# A nanobody on the helices and loops of a DksA/TraR zinc finger protein

The nanobody covers a surface of helices and loops on the zinc finger DksA/TraR C4-type domain-containing protein from Rheinheimera, where acidic side chains lie beside hydrophobic ones.

Target sequence: MSITPQIVAKQRLVAELSELEQQIKAELRSEQHQLGTELLMVLEQHLVSFWPDLTKGRLYWPLQKSMSRLEAVLAALSQLDLNMYGICADCEKNIEPERLLHDPATQRCSRCQSLFK

Starting nanobody: QVQLVESGGGLVQPGGSLRLSCAASGFTLSHYLTAWFRQAPGKEREGVSWLFKKSGRTTYVDSVKDRFTISRHNANNTVYLQMNMLKPEDTAIYYCAAAEGRSRLSLPPSYLYWGQGTQVTVSS

Here is the predicted structure of the unmutated complex.
């Protein structure tokens, strides 16, 4: 029996999404100041898929890496649902399978990734 | 001035067809991912079809697959939605939208430009 690569990628992405949600909440609680508490209250009232938009303009928060990763994971999940998974964001050619096996949230092929820093 | 203008909506009987147009001015549509969204009364705006900027790939939500076709005419800077076999549940305001990226493409915040919408009503 074999599981298709897209099913495995979706399972990994769903698992990471859950971990990121908990990690972001924990990071906001550990800040122990009014801005972190207020942001956490806002986030808990919205679906996790909207969190990157709700934090836009607050890039100086310690959440920057976590939110950037969240956005990549959410993008990949959306692409799986829409049958657009594995297509390079820049050139629209297929992303190398080994890159997707390494990181299922990969958004660019190796060539386009090397052109951006 | 950057603008997207939809047209072609109207009242149609179940099983009928409509062709929506979305004309862009102030920018080149083929440099963007283009999409059609719709919003039924009391519901959230939802994406229904997408057209990739370079490859010309298309995708559709299951509920409209094989009935709707998205296409683009570069010469007149216009994207179209051909809607066949229309059903009452297709009744909605239809919006075209353009995005630079490919992040969360089913979500409205991912889109940079929006039209004002055109009403499609399917009723017997």
């Amino acid at each position: 029996m074999s599981i298709t690569p897209q099913i495995v990628a979706k399972q990994r992405l769903v698992a990471e999404l859950s971990e990121l949600e908990q990690q972001i909440k924990a990071e906001l609680r550990s800040e122990q100041h009014q801005l972190g508490t207020e942001l956490l209250m806002v986030l808990e009232q919205h679906l996790v898929s909207f969190w990157p938009d709700l934090t836009k303009g607050r890039l100086y928060w310690p959440l920057q890496k976590s939110m950037s990763r969240l956005e990549a994971v959410l993008a990949a999940l959306s692409q799986l649902d829409l049958n657009m998974y594995g297509i390079c964001a820049d050139c629209e050619k297929n992303i190398e399978p080994e890159r997707l096996l390494h990181d299922p949230a990969t958004q660019r092929c190796s060539r386009c990734q090397s052109l951006f820093k | 001035q950057v603008q997207l203008v939809e047209s072609g909506g109207g009242l149609v009987q179940p099983g009928g067809s409509l062709r929506l147009s979305c004309a862009a001015s102030g920018f080149t549509l083929s440099h963007y991912l283009t999409a059609w969204f719709r919003q039924a009364p009391g519901k959230e705006r939802e994406g229904v079809s997408w057209l990739f900027k370079k490859s010309g790939r298309t995708t559709y939500v299951d509920s409209v697959k094989d009935r709707f076709t998205i296409s683009r005419h570069n010469a007149n800077n216009t994207v179209y939605l051909q809607m066949n076999m229309l059903k009452p549940e297709d009744t909605a305001i239809y919006y075209c939208a353009a995005a630079e990226g490919r992040s969360r493409l089913s979500l409205p915040p991912s889109y940079l430009y929006w039209g004002q919408g055109t009403q499609v009503t399917v009723s017997s």

Residues are numbered sequentially along each chain, not by an antibody scheme. All structures and binding outcomes here are computed, not measured. Each mutant is compared with the parent sequence, the best design so far.

## CDR2 and CDR3 against the acidic residues

Is K53H+S55I+R57H predicted to bind more tightly or more loosely than the parent sequence?

Result: More loosely. In CDR2, Ile55 packs against target Glu92 but cannot make serine's side-chain hydrogen bond to it. His57 loses arginine's contact with target Ile87, while His53 keeps its backbone bond. Either loss could matter.

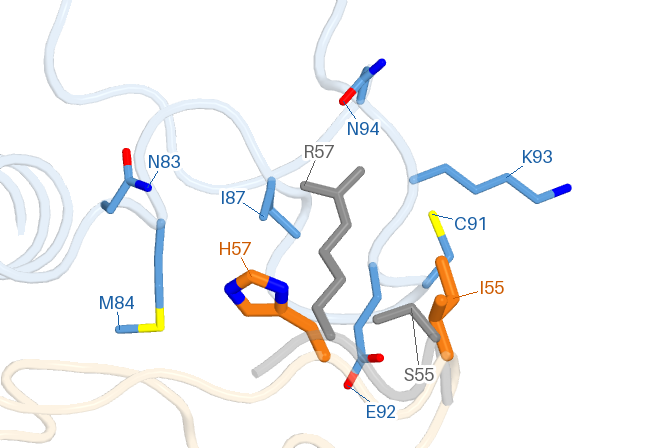
S55I and R57H near target Ile87 and Glu92, with old side chains gray, new ones orange and target residues blue. Here and below, any dashes link polar atoms that lie close in one sampled model; the discussion ignores those that don't recur across predictions.

In the model, does R104W tighten or loosen the complex?

Result: It loosens the complex. Arg104 in CDR3 forms salt bridges with target Asp53 and Glu71, whereas tryptophan finds no lasting contact. This acidic site appears to favor a long, positive side chain.

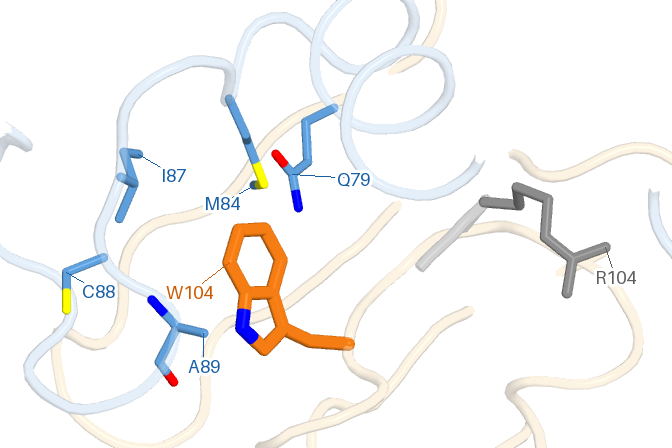
R104W near target Met84 and Ile87, with the old binder overlaid on the new pose.

Does W50M+K53D+S103W strengthen or weaken the predicted complex?

Result: Weakens it. The binder's new Asp53 brings negative charge close to target Glu92, and Trp103 trades a hydrogen bond to target Glu71 for contact with Ala89. The binder also shifts, obscuring the individual effects.

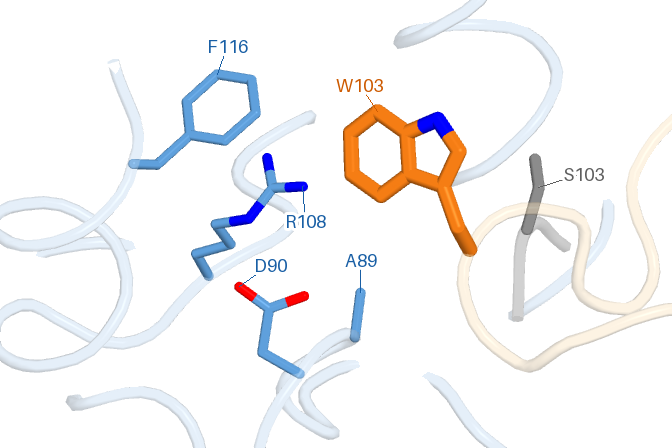
S103W near target Ala89, with the old binder overlaid on the new pose.

Should T59R+R104G+L105F go into affinity maturation?

Result: No; it is predicted to undermine binding. Gly104 gives up both salt bridges, Phe105 loses a backbone bond to target Ser78, and the binder moves. An added bond from Arg59 to target Asn83 apparently cannot compensate.

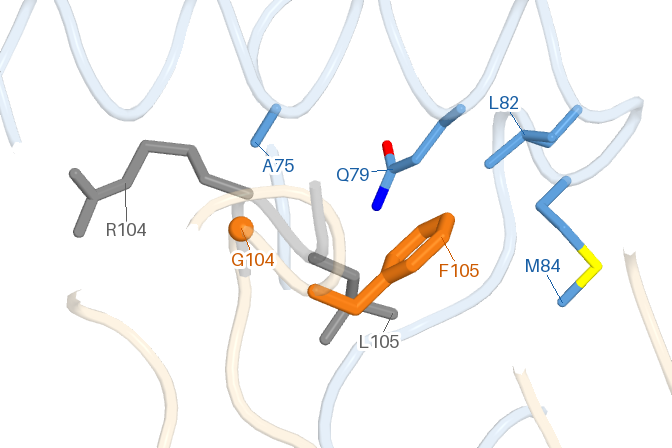
R104G and L105F near target Ala75 and Leu82, with the old binder overlaid on the new pose.

Would S55N+R102K+R104Y count as affinity-maturing?

Result: No, it erodes predicted affinity. Tyr104 rests against target Glu71 and Leu74 but has no charge for salt bridges, a likely cost. Lys102 also loses a backbone bond to target Gln79.

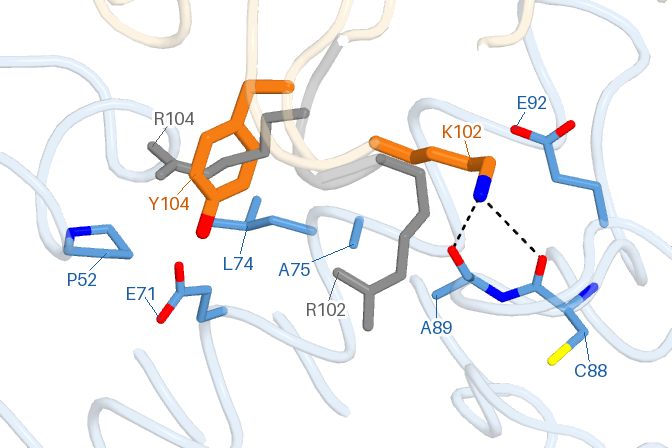
R104Y and R102K with target Glu71, Leu74 and Ala89.

## The target loop around Glu92 and the CDR3 flanks

Is F52Y+G101L+L107H a tighter or a looser binder in the model?

Result: Tighter, and it becomes the parent sequence. Leu101 reaches target Ala89 and Glu92, where glycine had no stable contact. His107 leaves target Ser49 to lie against Phe50 and hydrogen-bond to Asp53. Tyr52 preserves phenylalanine's contacts. Any of the three may contribute.

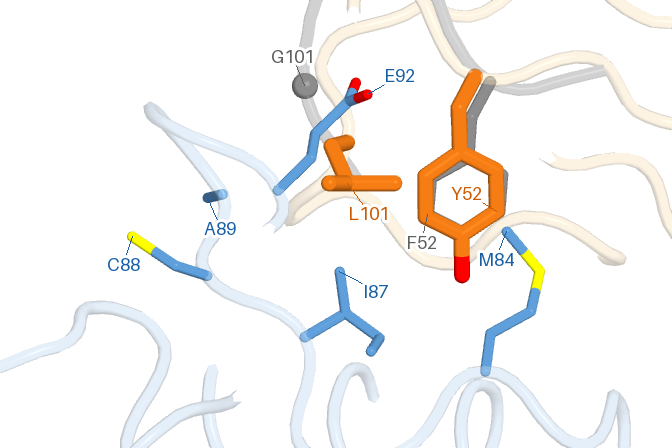
F52Y and G101L with target Met84, Ile87, Ala89 and Glu92.

Does Y52F+E100K+Y111F tighten or loosen the modelled complex?

Result: It loosens it greatly. No reliable binding arrangement emerges, so contacts cannot explain the loss. Binder Glu100 and Tyr111 have no steady target contact in the parent sequence, but might support the shape of CDR3.

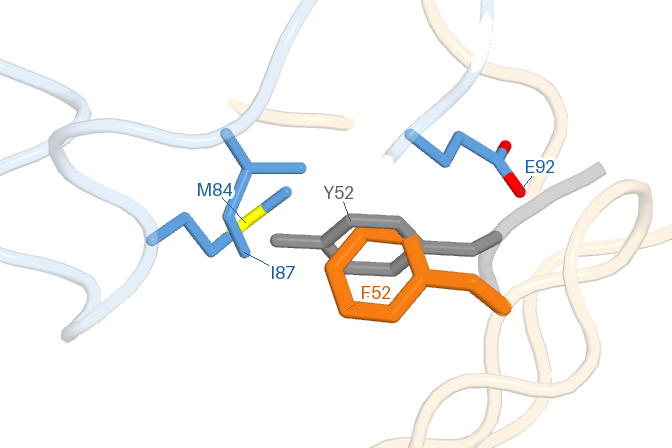
Y52F with target Met84, Ile87 and Glu92.

Does K53N strengthen or weaken the computed complex?

Result: Strengthens it, and the substitution is carried forward. Asn53 loses the backbone bond to target Glu92, but neighboring binder Lys54 gains a hydrogen bond to the backbone of target Asp90. The benefit may therefore be indirect.

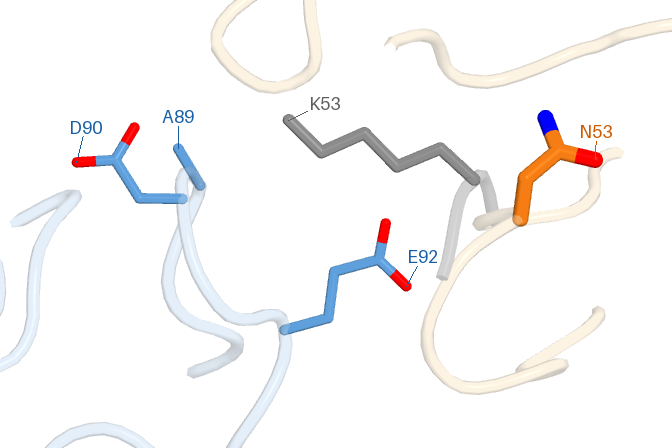
K53N beside target Asp90 and Glu92.

Does N53K+S103V+S110Y belong in affinity maturation?

Result: No; it is predicted to undermine binding severely. Val103 contacts target Ala75 and Tyr110 hydrogen-bonds to target Glu71, yet binder Leu101 and Ser55 lose packing against the target loop. These changes do not readily explain so large a drop.

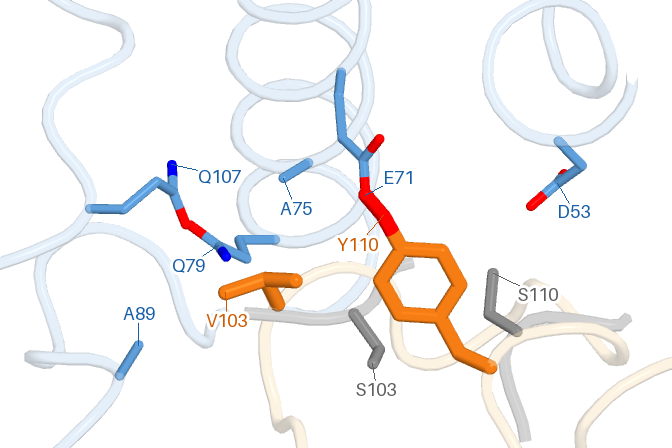
S103V and S110Y with target Glu71, Ala75 and Gln79.

Would W50Y+S55R+T59M be an affinity-maturing change?

Result: No, predicted affinity falls sharply. Arg55 loses serine's side-chain bond to target Glu92, and Met59 loses threonine's bond to the backbone of target Leu82. Both larger residues still pack, suggesting that bulk substitutes poorly for these hydroxyl groups.

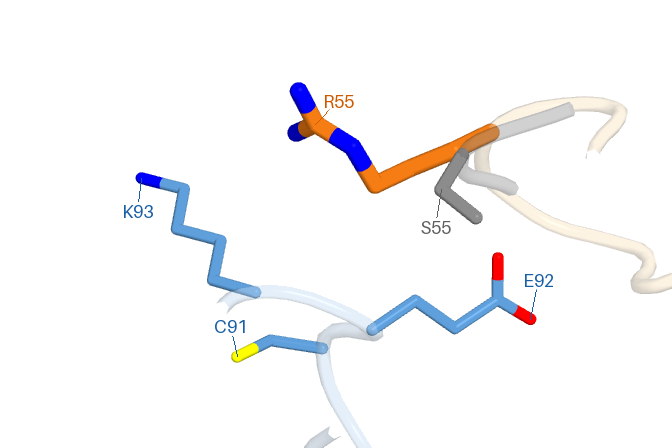
S55R beside target Glu92 and Lys93.

Is N53K+R102A+S110Y expected to bind more tightly or more loosely?

Result: More tightly, making it the new parent sequence. Ala102 removes a positive charge near target Arg108, Lys53 regains its backbone bond to target Glu92, and binder Ser103 gains backbone bonds to target Ser78 and Gln79. This mutant differs from N53K+S103V+S110Y only at positions 102 and 103, so relieving repulsion, keeping serine, or both may explain the contrast.

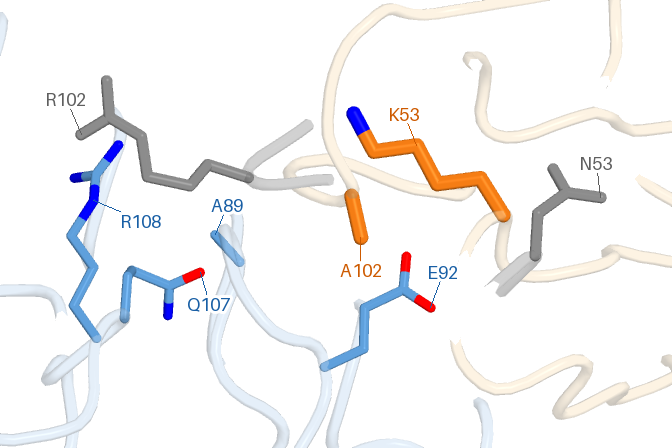
R102A and N53K with target Glu92, Gln107 and Arg108.

## CDR3 along the target helix and loop

In the model, does R104G+L105Y+S106L tighten or loosen the complex?

Result: It loosens it greatly. Binder positions 104 and 105 disengage, losing the salt bridges and the backbone bond to target Ser78. Leu106 settles against target Ser78 and Leu82, apparently too little to replace them.

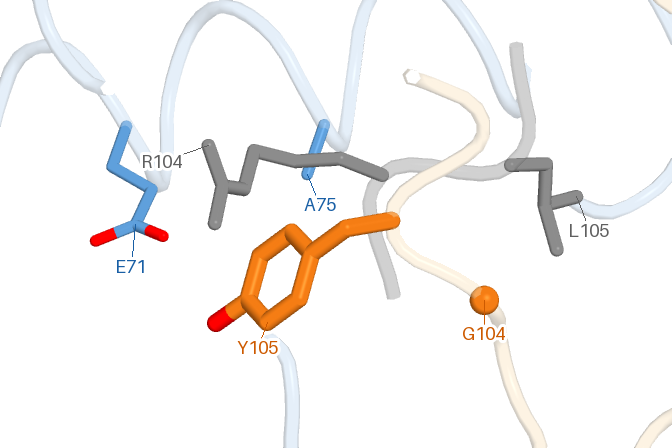
R104G and L105Y near target Glu71 and Ala75, with the old binder overlaid on the new pose.

Does L101F strengthen or weaken the predicted complex?

Result: Does neither appreciably, so leucine stays. Leu101 now only grazes the target loop. Phenylalanine makes firmer contact with target Ala89 without a clear benefit, suggesting some tolerance for size here.

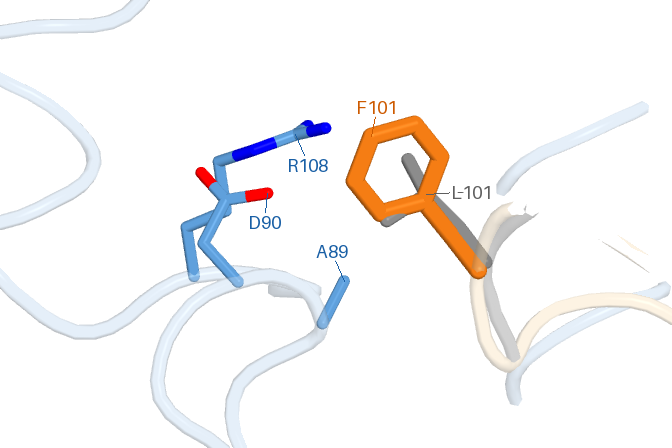
L101F near target Ala89, Asp90 and Arg108.

## The Met84 and Ile87 patch and the helical face

Should Y52E go into affinity maturation?

Result: No; it is expected to undermine binding. Glu52 loses the ring's contact with target Ile87 and sits near the equally negative target Glu92. Repulsion and poorer packing probably both count, and binder Arg57 and Thr59 lose hydrogen bonds too.

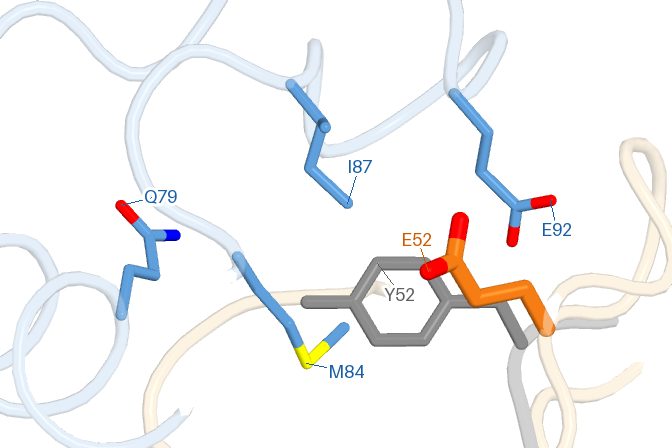
Y52E among target Met84, Ile87 and Glu92.

Would Y52H+S55N+R104E count as affinity-maturing?

Result: No, it erodes computed affinity. His52 keeps the ring contacts, but Glu104 reverses the charge that paired with target Asp53 and Glu71. That is a plausible cause, although binder Arg57 also loses its contacts.

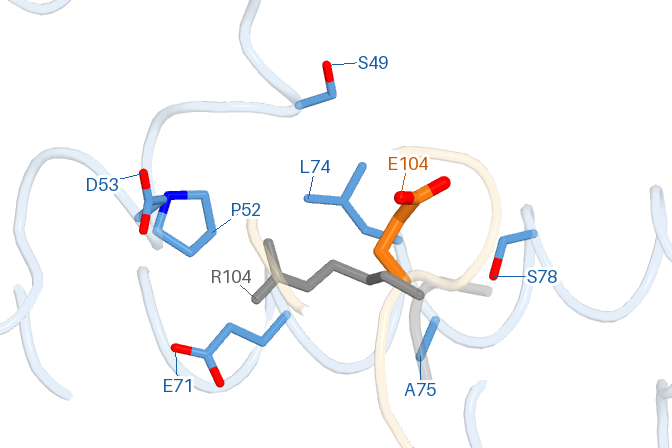
R104E with target Asp53, Glu71 and Leu74.

Is R57S+S106G+P109Y predicted to be a tighter or a looser binder?

Result: Looser. The short Ser57 lacks arginine's packing against target Met84 and Ile87 and its bond to Asn94. Tyr109 meets target Phe50 and Asp53 as proline does, but replacing proline and adding glycine may make CDR3 more flexible.

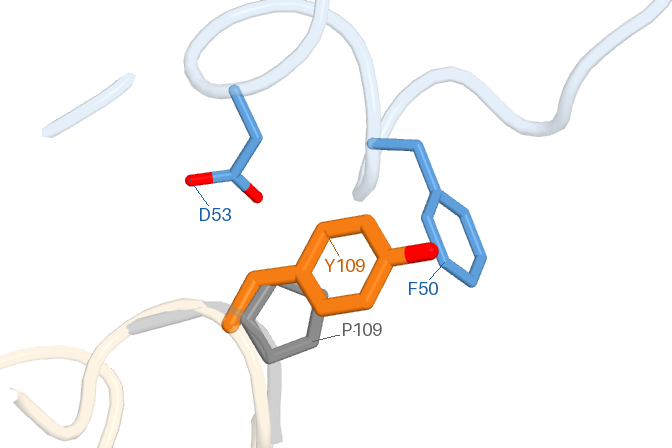
P109Y against target Phe50 and Asp53.

Does Y52F+S103P+S106R tighten or loosen the modelled complex?

Result: It loosens the complex. Arg106 gains a salt bridge to target Asp81, but binder Arg104 loses its bridge to target Asp53. Pro103, lacking a backbone NH, no longer bonds to target Ser78, and Phe52 loses target Ile87. The losses seem to outweigh the gain.

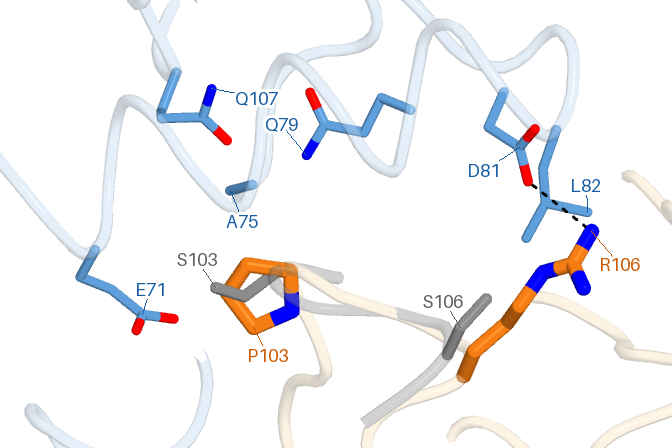
S103P and S106R with target Gln79, Asp81 and Leu82.

Does Y52F+T58S+S106G strengthen or weaken the predicted complex?

Result: Weakens it. Contacts at the substituted positions hardly change, but binder Arg57 loses its bond to target Asn94, and binder Arg104 its bridge to target Asp53. The cost may come from repositioned neighbors.

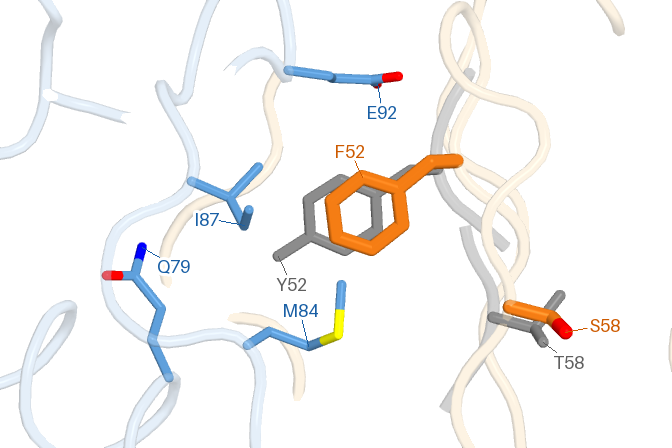
Y52F and T58S with target Met84, Ile87 and Glu92.

## The whole interface

The best design carries F52Y+G101L+R102A+L107H+S110Y, with Lys53 restored, and is predicted to bind far better than the starting nanobody.

Final sequence: QVQLVESGGGLVQPGGSLRLSCAASGFTLSHYLTAWFRQAPGKEREGVSWLYKKSGRTTYVDSVKDRFTISRHNANNTVYLQMNMLKPEDTAIYYCAAAELASRLSHPPYYLYWGQGTQVTVSS

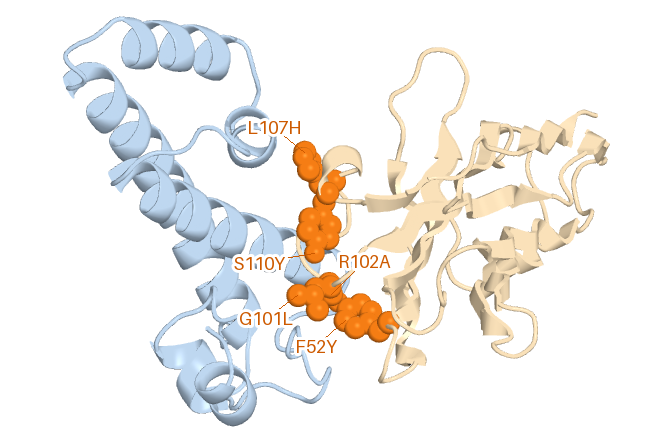
The final complex, with the target pale blue, the binder pale orange and side chains that differ from the start as orange spheres.

In CDR3, the predictions favor a positive Arg104 between target Asp53 and Glu71, flanked by Ser103 and Leu105, whose backbones bond to the target helix. His107 and Pro109 cover target Phe50 and Asp53. A small, neutral residue at binder position 102 appears to suit the area near target Arg108, though that substitution is never tested alone.

In CDR2, they favor Trp50 against target Leu82, an aromatic Tyr52 and a long Arg57 over target Met84 and Ile87, and small hydroxyl side chains at 55 and 59. The backbone of binder residues 53 to 55 holds target Glu92.

The predictions argue against replacing Arg104, placing acidic residues near target Glu92, and trading hydrogen bonds for bulk. Because most mutants combine substitutions, the evidence is clearest for keeping Arg104 and avoiding negative charge at position 52.